# Side-chain changes in a nanobody designed against a phage-associated protein

The nanobody covered a surface formed by helices and an adjoining strand of a phage-associated protein from Gammaproteobacteria. On this surface, aromatic and aliphatic side chains lay among charged and polar ones.

Target sequence: MANLTIEYGSLFRKEFANFPVKDQDAIVEFVEHIQNFGFTNLEGRNKSSDNVHKNDPHFAQKVKYARENHLWHYHIGILAFDLSKPFGDRTSEYVLHYQRVSDRVKIVDYSAHPPFNLPTASYLR

Starting nanobody: QVQLQESGGGLVQAGGSLRLSCAASGSDFGADFLGWYRQAPGKQRELVAVILFGVTYYADSVKGRFTISRDNAKNTVYLQMDSLRPEDTAVYYCNAHVSDGNSGRYWGQGTQVTVSS

The two are predicted to dock like this:
Amino acid sequence: MANLTIEYGSLFRKEFANFPVKDQDAIVEFVEHIQNFGFTNLEGRNKSSDNVHKNDPHFAQKVKYARENHLWHYHIGILAFDLSKPFGDRTSEYVLHYQRVSDRVKIVDYSAHPPFNLPTASYLR
Amino acid sequence: QVQLQESGGGLVQAGGSLRLSCAASGSDFGADFLGWYRQAPGKQRELVAVILFGVTYYADSVKGRFTISRDNAKNTVYLQMDSLRPEDTAVYYCNAHVSDGNSGRYWGQGTQVTVSS
Repeated sequence: MANLTIEYGSLFRKEFANFPVKDQDAIVEFVEHIQNFGFTNLEGRNKSSDNVHKNDPHFAQKVKYARENHLWHYHIGILAFDLSKPFGDRTSEYVLHYQRVSDRVKIVDYSAHPPFNLPTASYLR
Repeated sequence: QVQLQESGGGLVQAGGSLRLSCAASGSDFGADFLGWYRQAPGKQRELVAVILFGVTYYADSVKGRFTISRDNAKNTVYLQMDSLRPEDTAVYYCNAHVSDGNSGRYWGQGTQVTVSS
């Protein structure tokens, strides 16, 4: 049984009510999942955000920023999971950004992917 | 420390209604995640409804029949259950998740809801 502490960035908290209902539901389901099972058996691809494509024009800056801020992103299944990929590695157009340190998780941002953009520093508060 | 106490369970005929209450003590900050779960005999505990930052979420099996709400002045969360069906029979648990530096996930002891046909 997972024993995670879940927090939410202040901008994320304000923006959440404006997300479409389907997106809100998917986010609640992710939070519910990790509270009960941790990061096991997630359907979507879940990766450290320091896994930046080497051809990214801001590669070094993004890797440093992601590592310093412990950033991860989860493909949350919106608009849909790409079912051509195996369970646990399914991509989707939108990702949920979170910080992950030990048993602490902070949900910070929600954005399209691609493009690969990291949450700005104001979202990490 | 947060303590949660459910009430309002009981026996009701199919098609009837019940209102569950969950009173929280020891917290005045308002939990970010407030929810109701249920567990029927021999089944896994399942999420029923959530309030997250004032936004409600419902499991598909209860959409349109159940309503979660919150009274911050009384530090109480409610589950209004209408059009009850025998498959709603379960122990209902209140759950709160507080993010205030002493964050934790807290559970009530549960209240039995039995829906007879």

All structures and outcomes below were predicted computationally, and real binding may differ. Residues are numbered sequentially along each chain, rather than by an antibody convention.

## 1. Y57F

The change Y57F, in CDR2, reduced predicted binding. Phenylalanine still lay against target D25, V28 and E29, but lacked the hydroxyl that had hydrogen-bonded to E29. This acidic patch appeared to prefer a polar partner, and tyrosine stayed.

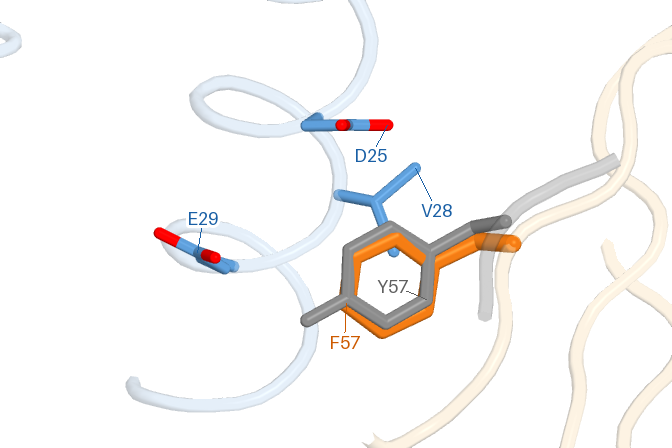
Y57F beside target D25, V28 and E29, with the old side chain in gray, the new in orange and target residues in blue. Here and below, any dashes link polar atoms that lie close in one sampled model; only those that persist from model to model count as bonds in the text.

## 2. H97Q+R105T

With H97Q+R105T in CDR3, the variant ranked higher and became the working design. Binder H97 and R105 had both engaged target Q35, and the arginine had also formed a salt bridge with E32 and a hydrogen bond to N36.

The replacements faced the target's N-terminal segment instead: Q97 touched I6 and hydrogen-bonded to Y8, while T105 bonded to the L4 backbone. In the binder framework, Y37 switched its hydrogen bond from target E32 to Q35, and Q44 and R45 reached target F37 and M1, respectively. This rearrangement apparently outweighed the lost salt bridge, although neither change was tested alone.

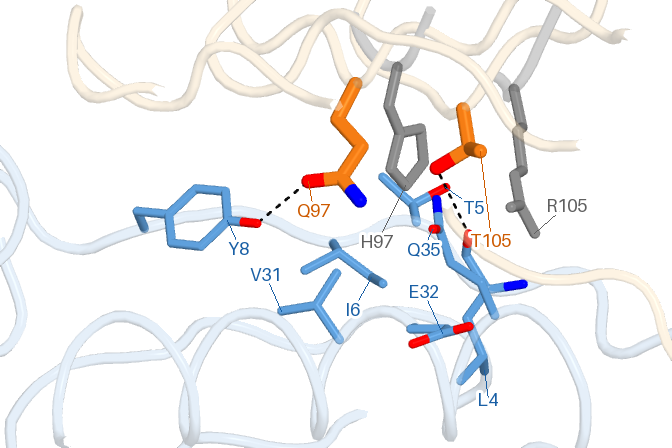
H97Q+R105T with target L4, I6, Y8, E32 and Q35.

## 3. S103R

Predicted binding was essentially unchanged by S103R, which was not adopted. The CDR3 serine had hydrogen-bonded to target R104. Arginine formed a salt bridge with target E7 but brought its positive charge near R104, so attraction and repulsion may have cancelled.

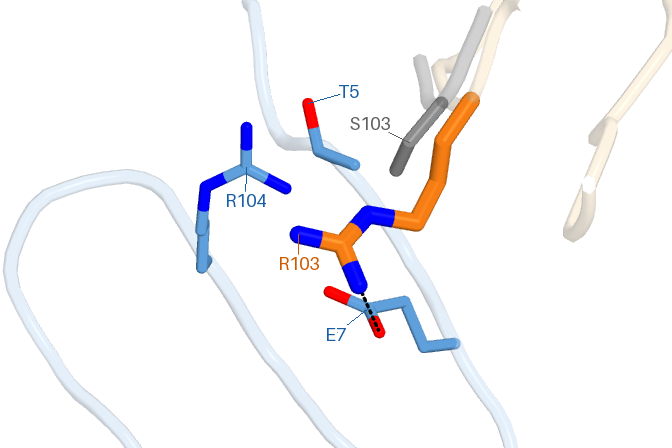
S103R near target T5, E7 and R104.

## 4. L52W+V55Q

The CDR2 pair L52W+V55Q ranked far lower and was discarded. Leucine had rested against target Y8 and F16; tryptophan added I27, V28, V31 and a hydrogen bond to Y8. Glutamine, however, lost valine's close fit with target F16 and A17, and binder Y57 no longer bonded to E29. The bulky ring may have displaced its neighbors, or glutamine may have suited the nonpolar patch poorly.

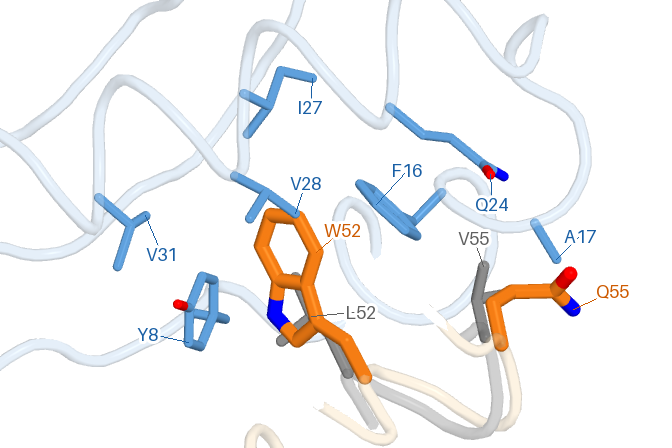
L52W+V55Q among target Y8, F16, A17, Q24, I27, V28 and V31.

## 5. D32S+G104S

By the model, D32S+G104S was much less likely to bind, and it was dropped. In CDR1, serine preserved aspartate's contact with target Y8 but not its salt bridge to R13. Binder position 104 only grazed target T5 either way. The missing charge pair was a plausible cause, though binder R45 and L47 also lost backbone hydrogen bonds to the target.

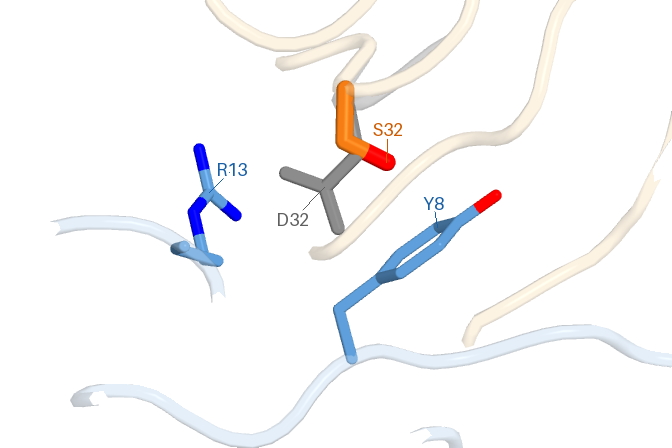
D32S beside target Y8 and R13.

## 6. F33W

F33W, in CDR1, improved predicted binding and was carried forward. Phenylalanine had contacted target V31, whereas tryptophan spanned both V28 and V31. The larger ring probably buried more of this hydrophobic helix surface.

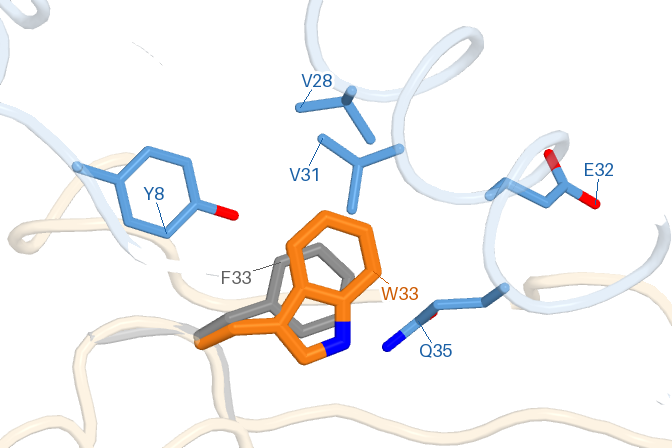
F33W with target Y8, V28, V31, E32 and Q35.

## 7. D32P+S103E

The combination D32P+S103E was computed to be unfavorable and was set aside. Proline still touched target Y8 but, like serine earlier, could not form the salt bridge to R13. Glutamate paired with target R104, yet replaced serine's hydrogen bond to E7 with a close approach of like charges. Either change could have contributed.

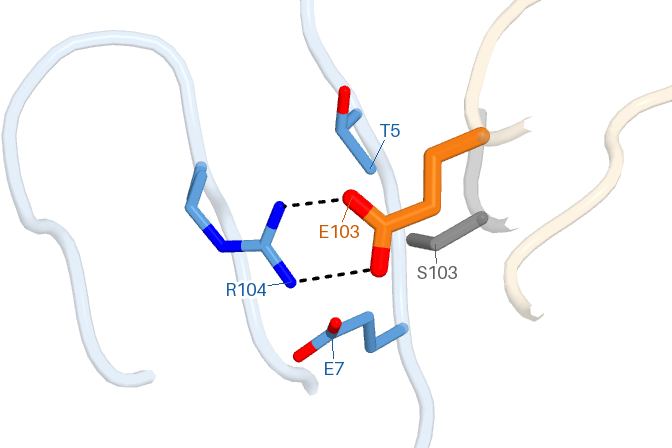
S103E near target T5, E7 and R104.

## 8. L52A+S103T

L52A+S103T ranked lower, leaving the working design as it was. Alanine lost leucine's contact with target Y8 and only brushed F16, probably leaving nonpolar surface uncovered. Threonine touched target E7 without retaining serine's hydrogen bond, a second possible cost.

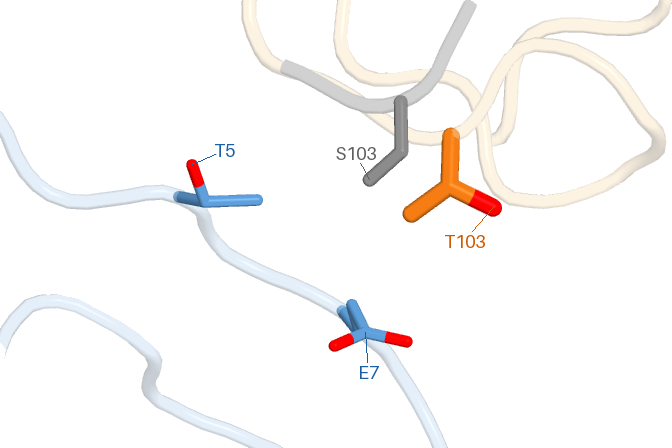
S103T beside target T5 and E7.

## 9. N95H+T105Y

The model found N95H+T105Y about as likely to bind as the working design, and neither change was kept. Histidine gave up asparagine's hydrogen bond to target Q35, while binder Y37 returned its own from Q35 to E32. Tyrosine preserved the bond to the target L4 backbone, suggesting that this interaction did not require threonine.

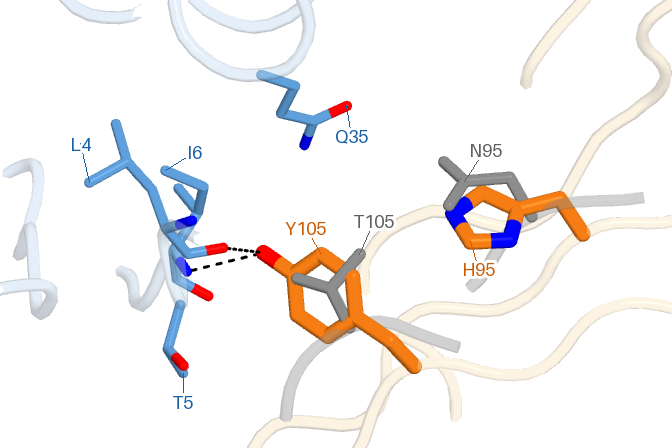
N95H+T105Y with target L4, T5, I6 and Q35.

## 10. W33I+Y57M

Predicted binding fell sharply with W33I+Y57M, which was rejected. The pair removed the rings covering target V28, V31 and the acidic patch, along with the hydroxyl bonded to E29. The model could not place this nanobody reliably, so no new contacts could be interpreted.

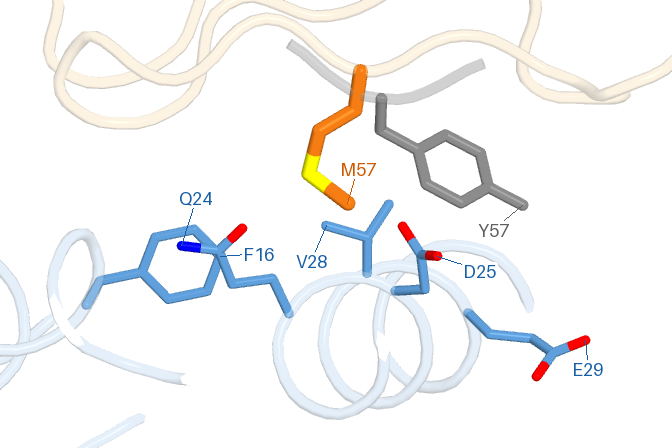
Y57M with target F16, Q24, D25, V28 and E29.

## 11. L52F+N95F

L52F+N95F ranked much lower and was not retained. F52 kept leucine's contacts with target Y8 and F16 and added V28, while F95 lost the hydrogen bond to Q35. Binder R45, L47 and T105 also lost hydrogen bonds. Because the Q35 bond had been lost without net cost in variant 9, poor accommodation of one or both rings seemed a likelier explanation.

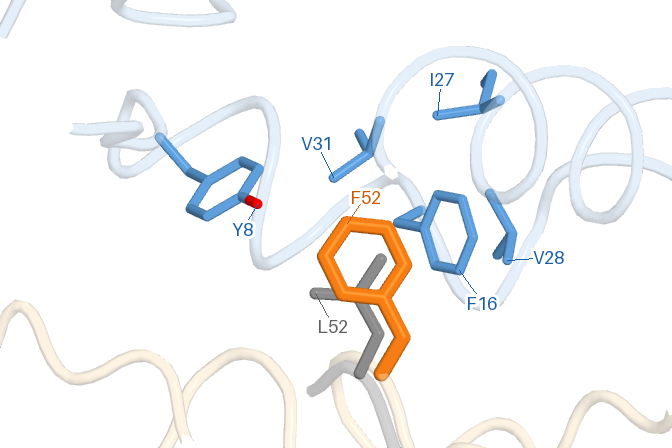
L52F among target Y8, F16, I27, V28 and V31.

## 12. G54D+T56I

G54D+T56I was computed to be favorable, and both changes entered the working design. Neither CDR2 position touched the target consistently, before or after, so contacts did not explain the gain. An effect on loop shape was possible.

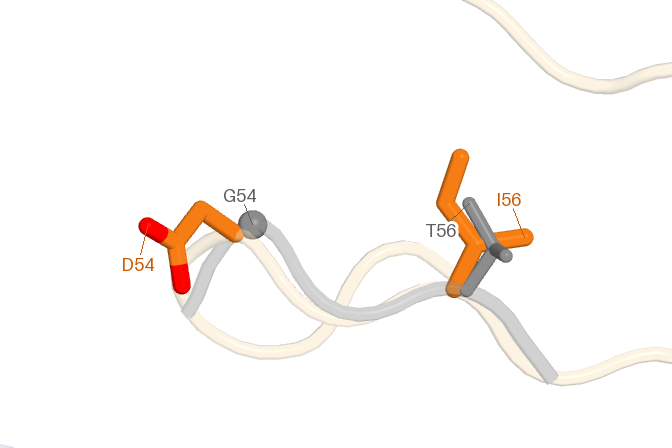
G54D+T56I, with no target residue close enough to be drawn.

## 13. L52V+Y57I

Introducing L52V+Y57I reduced predicted binding, and the pair was abandoned. The shorter valine kept target F16 but lost Y8. Isoleucine lay against target F16, Q24 and V28, leaving tyrosine's partners D25 and E29. Both losses echoed earlier variants, but their shares could not be separated.

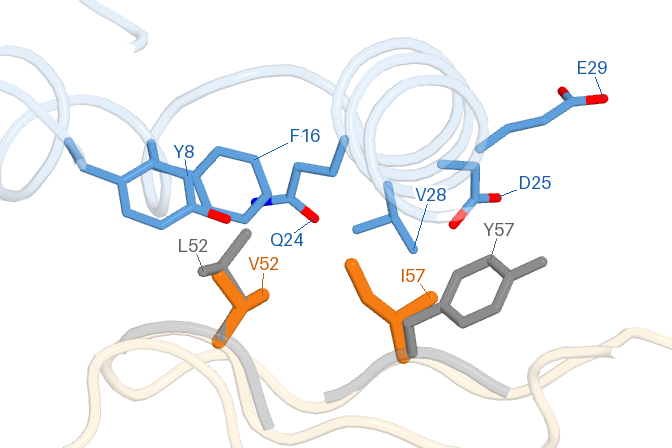
L52V+Y57I with target Y8, F16, Q24, D25, V28 and E29.

## 14. F53I

F53I ranked about level with the working design, so phenylalanine remained. Isoleucine lost contact with target Y8 but still met F12, R13 and F16. A branched hydrophobic side chain therefore seemed sufficient here.

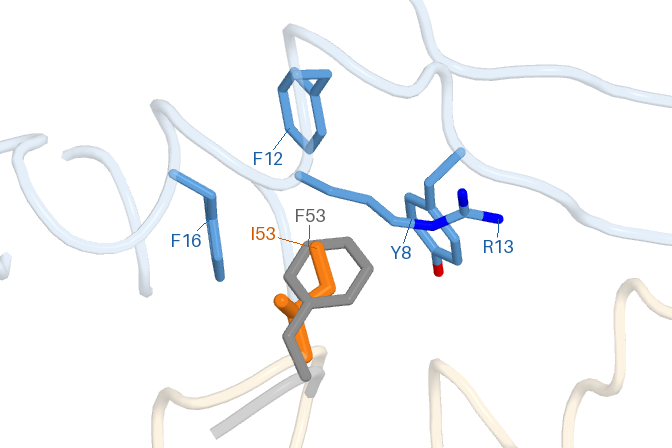
F53I against target Y8, F12, R13 and F16.

## 15. Y57R+T105S

Y57R+T105S left predicted binding largely unchanged and was not taken up. Arginine exchanged tyrosine's contacts with target V28 and E29 for contact with V21 and a salt bridge to D25, perhaps another way to satisfy the acidic patch. Serine lost the hydrogen bond to the target L4 backbone, with no evident net penalty for the pair.

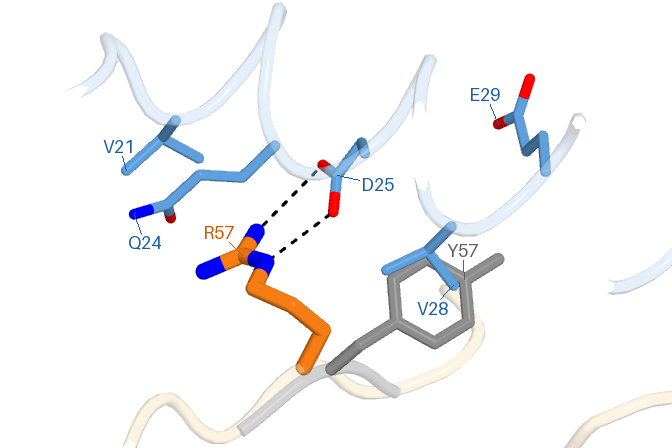
Y57R near target V21, Q24, D25, V28 and E29.

## The final design and the target's preferences

The best design was variant 12, carrying F33W+G54D+T56I+H97Q+R105T. It ranked far above the starting nanobody, and its interface was predicted with confidence.

Final nanobody: QVQLQESGGGLVQAGGSLRLSCAASGSDFGADWLGWYRQAPGKQRELVAVILFDVIYYADSVKGRFTISRDNAKNTVYLQMDSLRPEDTAVYYCNAQVSDGNSGTYWGQGTQVTVSS

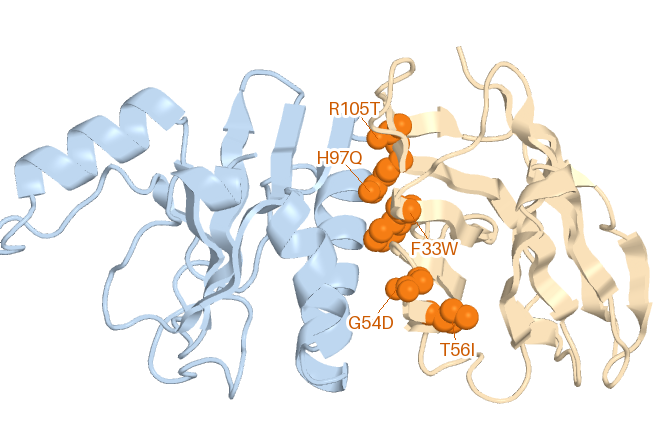
The final complex, with the target in pale blue, the binder in pale orange and side chains differing from the start as orange spheres.

The predictions favored hydrophobic coverage of the target's helices and adjoining strand: binder W33 over V28 and V31, L52 against Y8 and F16, phenylalanine or isoleucine at 53 against F12 and F16, and V55 beside A17. Around this core, they favored binder D32 opposite target R13, and a side chain at 57 able to bond with E29 or D25, whether tyrosine or possibly arginine. Binder Q97 and T105 together suited the target's N-terminal segment, while D54 and I56 helped as a pair without steady contact.

The predictions argued against removing the charge at binder position 32, placing a nonpolar residue at 57, or making 52 larger or smaller, although most of this evidence came from paired changes. Charge at binder position 103, between target E7 and R104, offered no evident advantage over a small, neutral serine.